Q: A tryptophan near the end of the target's chain stands out in this site, a mostly helical surface on a DUF7674 domain-containing protein from Flavobacteriaceae. The binder is a nanobody.

Target sequence: MFLSLNIVCNMKIKKIDIIFQESEVEQVFQKLISDWNELTDFYNKEVKFDYEDPSDRLAYIDIADISRFIVDKKKLGQTENFETFFKNVEELMIFGDDYVKNLIVVGLFEGIQNIGGSEIDYYKSFDKWLKTNSLKAWKNLIDSWEGLDWKKTN

Starting nanobody: QVQLVESGGGLVQAGGSLRLSCAASGYTFSLLGFGWFRQAPGKEREGVAAMRWIDGSTLYADSVKGRFTISRDKGKNTVYLQMDSLKPEDTATYYCAALYLTSDFGVEIQWGQGTQVTVSS

Predicted complex (target, then binder):
Amino acid sequence: MFLSLNIVCNMKIKKIDIIFQESEVEQVFQKLISDWNELTDFYNKEVKFDYEDPSDRLAYIDIADISRFIVDKKKLGQTENFETFFKNVEELMIFGDDYVKNLIVVGLFEGIQNIGGSEIDYYKSFDKWLKTNSLKAWKNLIDSWEGLDWKKTN
Amino acid sequence: QVQLVESGGGLVQAGGSLRLSCAASGYTFSLLGFGWFRQAPGKEREGVAAMRWIDGSTLYADSVKGRFTISRDKGKNTVYLQMDSLKPEDTATYYCAALYLTSDFGVEIQWGQGTQVTVSS
Repeated sequence: MFLSLNIVCNMKIKKIDIIFQESEVEQVFQKLISDWNELTDFYNKEVKFDYEDPSDRLAYIDIADISRFIVDKKKLGQTENFETFFKNVEELMIFGDDYVKNLIVVGLFEGIQNIGGSEIDYYKSFDKWLKTNSLKAWKNLIDSWEGLDWKKTN
Repeated sequence: QVQLVESGGGLVQAGGSLRLSCAASGYTFSLLGFGWFRQAPGKEREGVAAMRWIDGSTLYADSVKGRFTISRDKGKNTVYLQMDSLKPEDTATYYCAALYLTSDFGVEIQWGQGTQVTVSS
């Protein structure tokens, strides 16, 4: 996320475009938290309220908090809402633009894998909730970092 | 489209140091990481070092641990390979590679053109 200041500058957009982009980001988070009261409370109390100006929102910092929430629930075995949550993630990956797709994969999924680390079995234990696109992205993240064997050549 | 520009190769005596650079440009979505690879004549290309872009974590081949360091420049899409205590067996063409996410959630690799490192006795 700290590296994204240059990405934000390279995606530099007018104030109107920034407001539009912020509206889309809020819709992503509203989709992610839907149908899960405890996550919605966490988001509203711990994630969302720290921004005085909507244009200051850093989605990659916010999504990392969601990743931590998911890891904490996984560690406690409190996964009854995971089916619906990952269904909503899959829908965001199907219908979202490249920004939304990157936020999910590089933000949410990498966040869960990094924060969870050795404390959860991210290698296989999420497979039952992951759908076509989310499973593909999830597995490709793991495979790309589990060795130095990048076999594709130009 | 990702573009990679490598520099810093050359001839150096054993025990010496070199610093390779790789600048990436042209991407508009998720850059997952960078890797340095090398290929000596008659050998298969082998991974040397990699860095995950989002958190800066690193991975090294056993043959270079403690001698080589992958790093990045703050605020730039540039990665470096600091090579210290070089040995003749480090002689190879060194390639940087960028790992990035495609819109269909595949992973693509873009390779640089390579830069020669020659370590003399």

How do they meet?

A: That tryptophan is the target's W150, and the binder's F37, A50, A97, L99 and I109 gather around it. Elsewhere, binder F105 nestles among target side chains, and binder D104 pairs with target K136. All structures and binding changes here are computed predictions, not observations. Numbering is sequential along each chain, with no antibody scheme. Replacements are always in the binder, and the residues they touch are the target's.

Q: What does L59V+L101G do? L59 in CDR2 rests on target G147 and L148, and L101 in CDR3 on target V105.

A: It is predicted to impair binding severely, and no reliable pose emerges. Both replacements remove hydrophobic surface, and glycine may also loosen the loop.

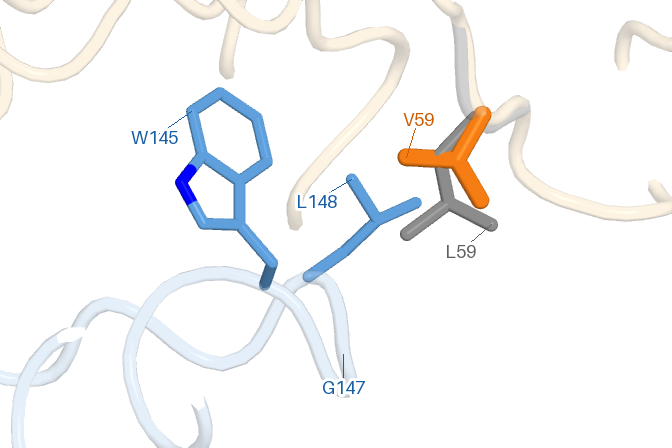
L59V overlaid on the earlier pose near target W145, G147 and L148, with the old side chain gray, the new orange and the target blue. Throughout, dashed lines are the polar contacts of just the one model drawn; the description keeps to bonds found in a majority of the models.

Q: And R52W+S103N+D104S+I109F? R52 hydrogen-bonds to target N114 and lies on W145. S103 grazes D98 and K101, D104 forms the K136 salt bridge, and I109 meets W150.

A: This mutant ranks far lower than the start, with no dependable pose. Removing charged side chains while adding bulky rings could explain it.

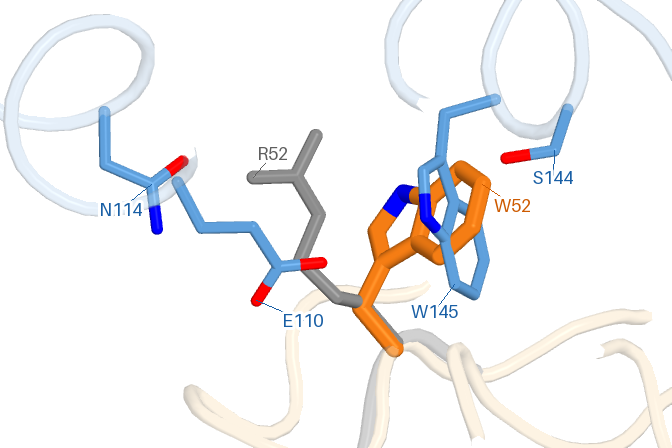
R52W overlaid on the earlier pose near target E110, N114 and W145.

Q: S30N+G33S changes CDR1, where S30 skims target N102 and V106, and G33 skims W145 and W150. What happens?

A: Predicted binding is greatly improved, making this the running best. S33 settles against target W145, while N30 only brushes N102. The pose shifts: binder Y27 hydrogen-bonds to N102, binder L59 reaches W145, and binder I54 moves from V106 to E110. Serine may fill a gap left by glycine, though neither replacement is tested alone.

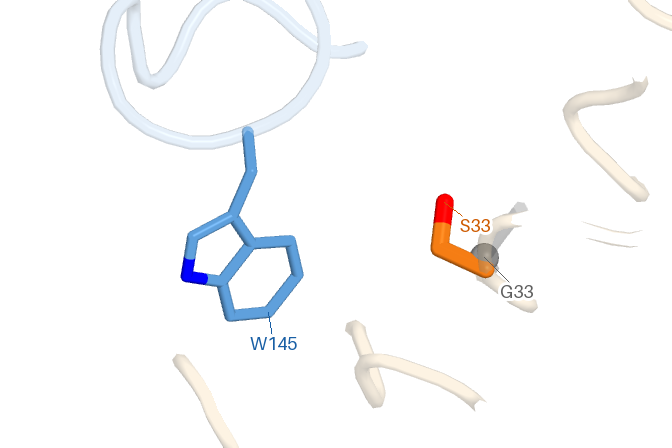
G33S beside target W145.

Q: What about I54L+L59F+L101I+V107A? These positions touch, respectively, target E110, W145, V105, and the pair N140 and S144.

A: The combination is expected to hurt badly. L54 turns to V106, F59 adds W150 and I101 keeps V105. A107 loses S144, and binder S103 loses a hydrogen bond to D98, so a looser CDR3 may outweigh the added aromatic contact.

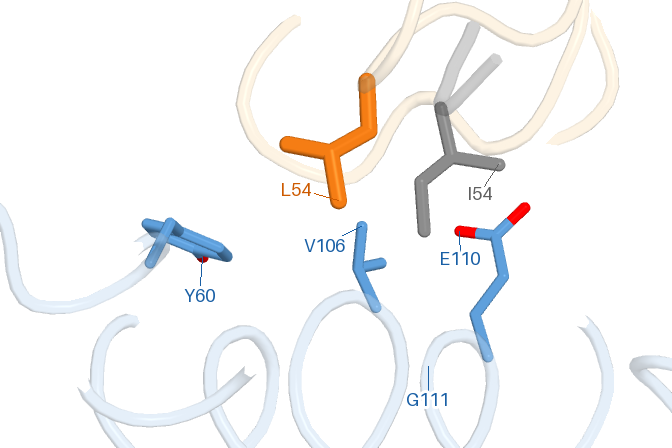
I54L with target Y60, V106, E110 and G111.

Q: F34 in CDR1 has no persistent target contact. How does F34R fare?

A: It ranks higher and becomes the running best. R34 only grazes target W150, and binder A97 now packs against that ring. The effect may be indirect, as the contacts explain little.

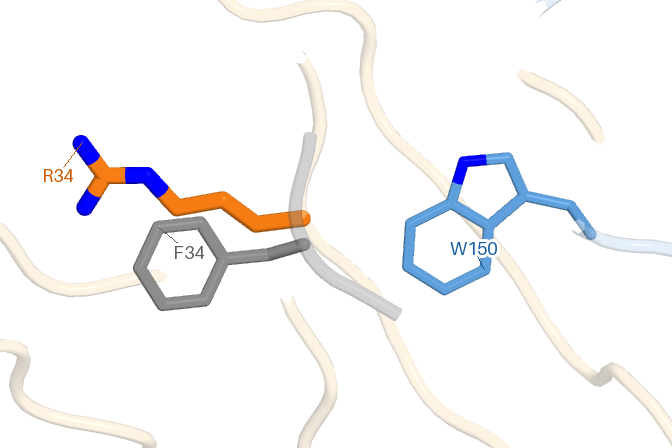
F34R near target W150.

Q: What of S33W+L59I? S33 now lies against target W145 and W150, hydrogen-bonding to the latter, and L59 lies against W145.

A: The pair is predicted to be strongly deleterious. W33 touches W145 and L148 and bonds to the S144 backbone, while I59 touches W145 and W150. However, binder A97 and L99 lose W150, and binder Y27 loses N102. The large ring probably crowds a space that suits serine.

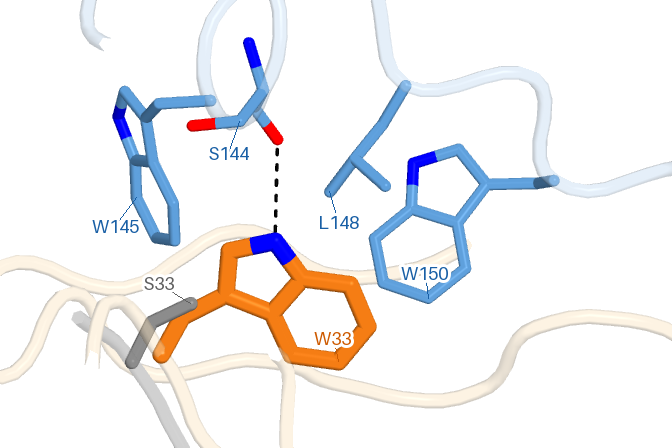
S33W among target S144, W145, L148 and W150.

Q: And S57G+F105L? S57 brushes target W145. F105 sits among target M93, K101, V105, N133, K136 and A137, its backbone bonded to N140.

A: Predicted binding is sharply reduced, and the mutant cannot be placed with confidence. Leucine may underfill the pocket, although the glycine could also unsettle CDR2.

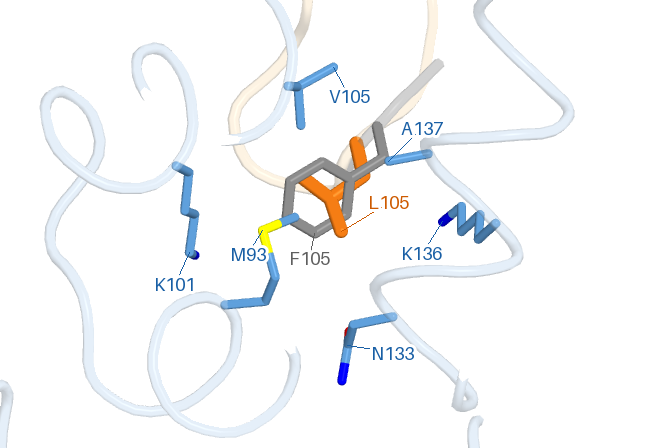
F105L with target M93, K101, V105, N133, K136 and A137.

Q: What follows from F29A+I54S+L99R+I109L? F29 contacts target Y60, I54 contacts E110 and N114, and L99 contacts S144 and W150. I109 now has no lasting partner.

A: This is predicted to improve binding, and all four replacements enter the running best. R99 hydrogen-bonds to the backbone of target D149, W150 and K152, and S54 to E110 and N114. A29 makes only glancing contacts. L109 and binder R45 meet T153, while binder F37 trades W150 for K151. Arginine suits exposed carbonyls and serine suits polar neighbors, so both plausibly contribute.

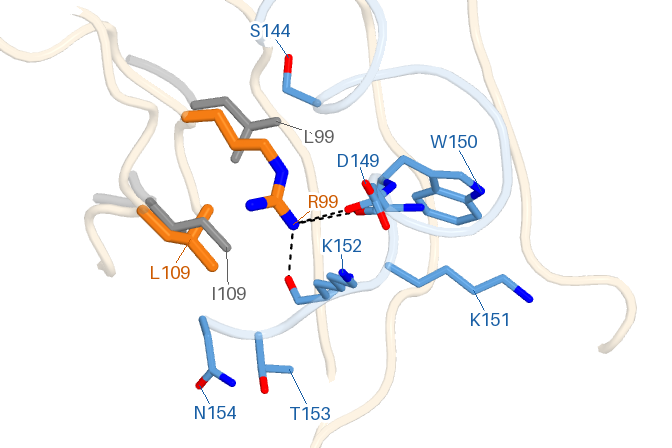
L99R+I109L beside target S144 and D149 through N154.

Q: L32 in CDR1 leans on target L141. What does L32P do?

A: It ranks much lower. P32 touches V106 instead, binder S33 loses W145, and binder F37 loses K151 and T153. Proline probably both gives up a good hydrophobic fit and distorts the loop.

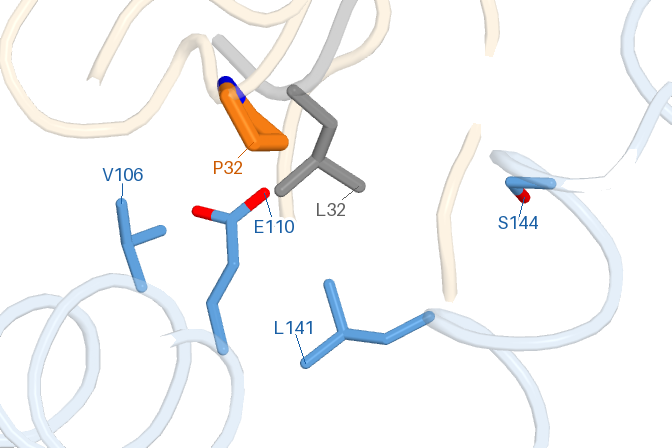
L32P with target V106, E110, L141 and S144.

Q: And V107Y, where the CDR3 valine rests on target N140 and S144?

A: It is predicted to be about neutral, so valine stays. Y107 keeps those contacts, reaches D143 and hydrogen-bonds to D149. There seems to be room here, but the added bond may merely replace bonds to water.

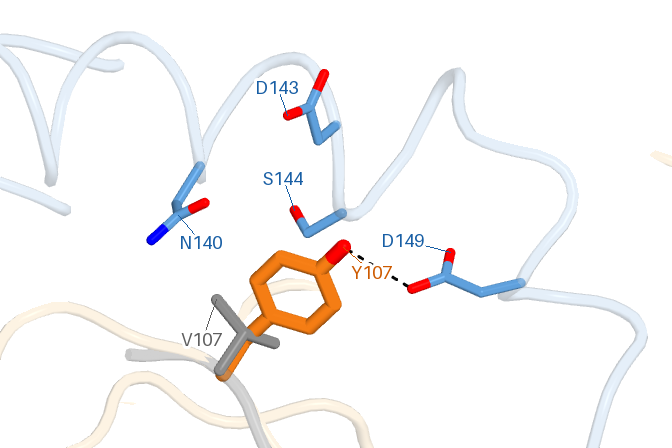
V107Y with target N140, D143, S144 and D149.

Q: How about S54L+D104V+F105D+L109T? S54 bonds to target E110 and N114, D104 pairs with K136, F105 fills its pocket, and L109 touches T153.

A: It is expected to hurt greatly, and no credible pose results. Placing a charge in a largely nonpolar pocket is a likely cost, as is removing the salt bridge.

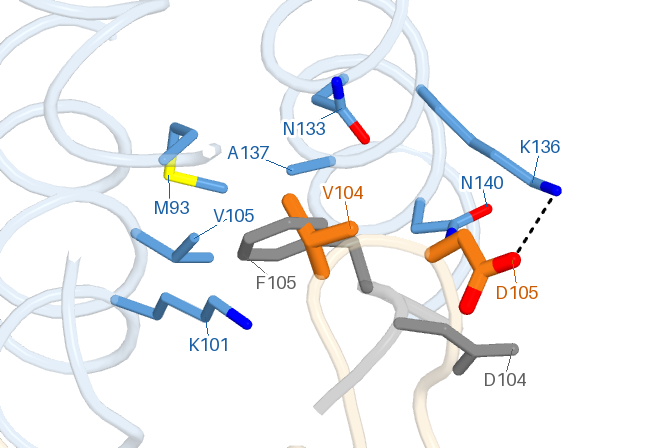
F105D+D104V near target M93, K101, V105, K136 and N140.

Q: A29F+N30S+R99L+L109I restores four starting residues. A29 and N30 skim target N102 and V106, R99 holds the backbone around W150, and L109 meets T153. What is the result?

A: The mutant ranks far below the running best. S30 bonds to N102 and L99 returns to S144 and W150, but F29 and I109 find no stable partners. Binder Y27 and L32 also lose their contacts. Giving up the hold on the target's tail may be part of the cost.

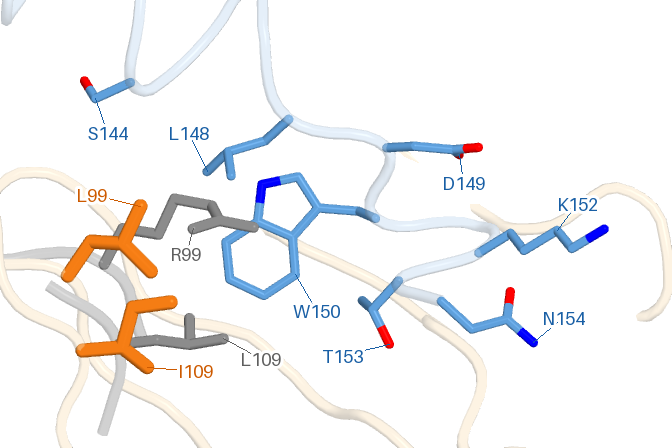
R99L+L109I near target S144, D149, W150, K152 and T153.

Q: What about A29F+N30I+G106D+V107A? Besides those light CDR1 contacts, G106 grazes target K136 and N140, and V107 rests on N140 and S144.

A: Predicted binding is heavily reduced. F29 reaches target D98 and K101, I30 reaches N102 and V105, and D106 forms a salt bridge with K136, while A107 keeps only N140. The pose shifts, and binder Y27, L32 and S33 lose N102, L141 and W145. Added bulk may push CDR1 out of place.

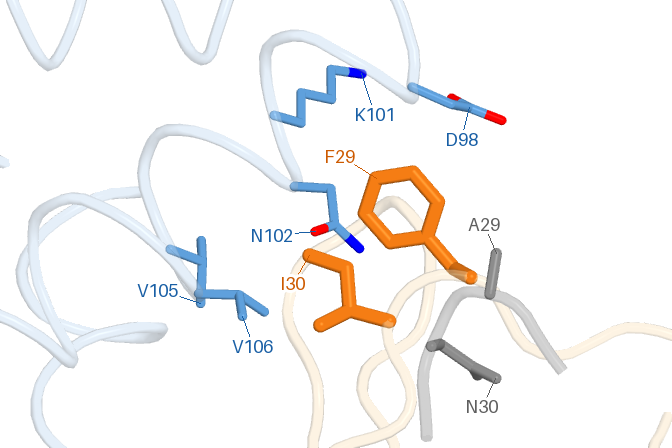
A29F+N30I near target D98, K101, N102 and V105, with the old binder overlaid on the new pose.

Q: And Y27M+N30Y? Y27 hydrogen-bonds to target N102, which N30 merely brushes.

A: This is predicted to impair binding substantially. M27 makes no sustained contact, while Y30 lies on target Y99 and N102 and bonds to the Y99 backbone. Binder R99 loses its bonds to D149 and W150, suggesting that the disturbance spreads across the interface.

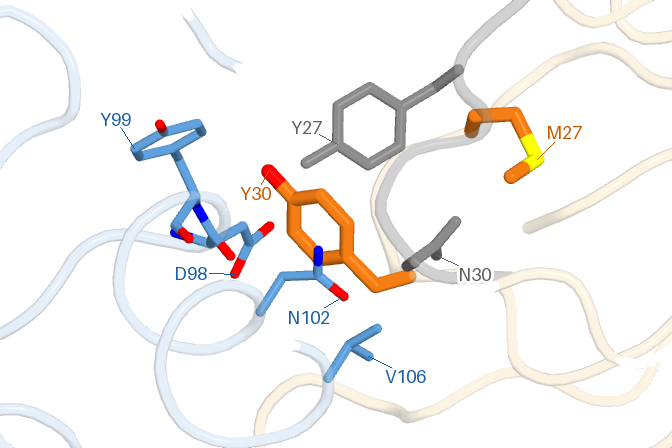
Y27M+N30Y with target D98, Y99, N102 and V106.

Q: What does A29L+N30Q+R52W+D55H give? A29 and N30 lie near target N102 and V106, R52 rests on W145, and D55 skims N114.

A: It ranks far lower, with no trustworthy pose. Both mutants containing R52W behave this way, which casts suspicion on that ring, though other replacements always accompany it.

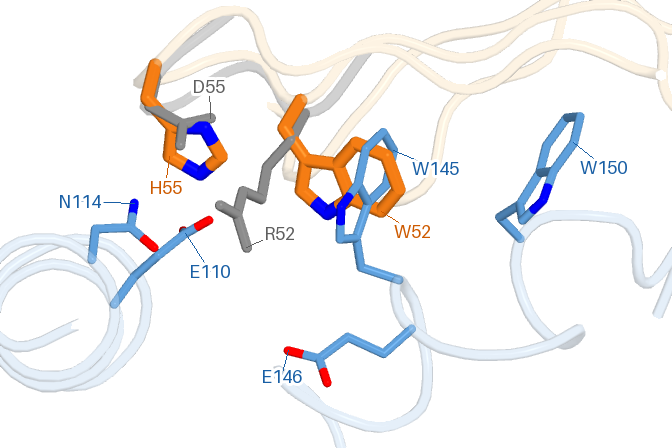
R52W+D55H overlaid on the earlier pose near target E110, N114, W145 and W150.

Q: What about L101W+F105W? L101 touches target V105, and F105 occupies the pocket beside it.

A: The pair is predicted to be highly deleterious. W101 spreads onto target A137, N140 and L141, and W105 adds a hydrogen bond to N133. Yet binder S103 loses its bond to D98, and binder S54 its bond to N114. The larger rings may wedge the surfaces out of alignment.

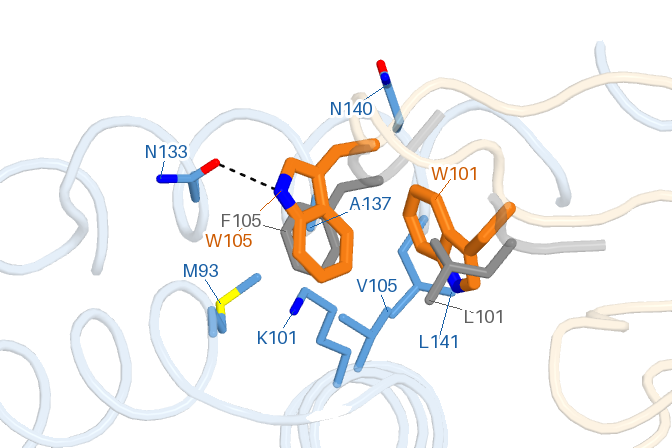
L101W+F105W with target M93, V105, N133, A137, N140 and L141.

Q: And A29F+N30I+G106D+L109V? A29 and N30 lightly touch target N102 and V106, G106 lightly touches K136 and N140, and L109 rests on T153.

A: Predicted binding is again much reduced. F29 and I30 pack around target K101 and N102, and D106 pairs with K136, but V109 lets go of T153. Binder Y27 switches from N102 to D98, and binder L32 loses L141. As before, the new contacts seem to displace more useful ones.

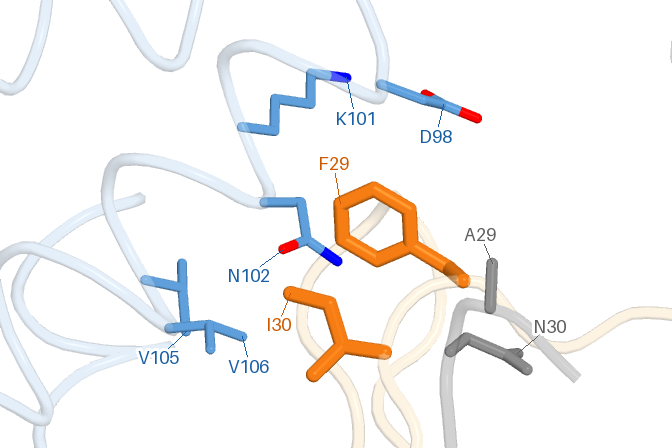
A29F+N30I near target K101, N102, V105 and V106, with the old binder overlaid on the new pose.

Q: What does F105W do alone, given that F105 fills the pocket by target M93 and A137?

A: It ranks lower, though by less than L101W+F105W. W105 keeps the pocket contacts and bonds to N133, but binder S103 loses its hydrogen bonds to target D98 and K101. The extra bulk probably nudges the neighboring loop.

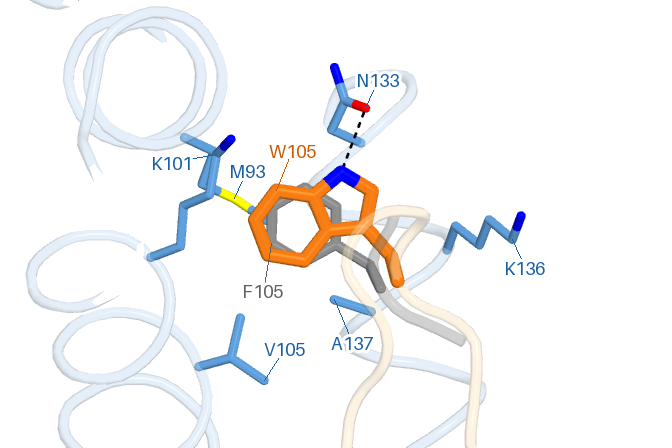
F105W among target M93, K101, V105, N133, K136 and A137.

Q: Which design is best overall?

A: The one carrying F29A+S30N+G33S+F34R+I54S+L99R+I109L. It ranks far higher than the start, and its interface is predicted with confidence.

Final nanobody: QVQLVESGGGLVQAGGSLRLSCAASGYTANLLSRGWFRQAPGKEREGVAAMRWSDGSTLYADSVKGRFTISRDKGKNTVYLQMDSLKPEDTATYYCAARYLTSDFGVELQWGQGTQVTVSS

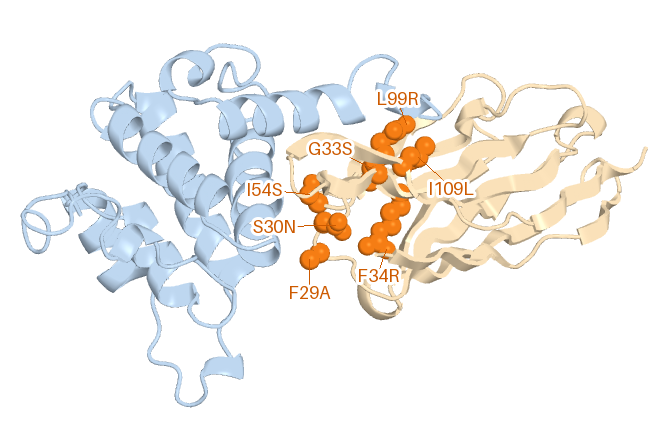
The final complex, with the target pale blue, the binder pale orange and side chains that differ from the start as orange spheres.

Q: What does this target want from a binder?

A: In CDR3, the predictions favor F105 in the pocket lined by target M93, V105 and A137, flanked by S103 bonding to D98 and D104 pairing with K136. They also favor R99 against the backbone around target W150, and leucines at binder positions 101 and 109. Position 107 accepts valine or tyrosine.

In CDR1 and CDR2, they favor L32 on target L141, Y27 bonding to N102, a small S33 beside W145, and a polar S54 facing E110 and N114. Binder R52 and L59 cover W145, and R34 is expected to help despite little direct contact.

They disfavor proline at binder position 32 and tryptophan at 105. Bulky residues at 29, 30, 33, 52 and 101 also look unfavorable, though that evidence comes from combined replacements. Extra contacts tend not to pay when they dislodge those already in place.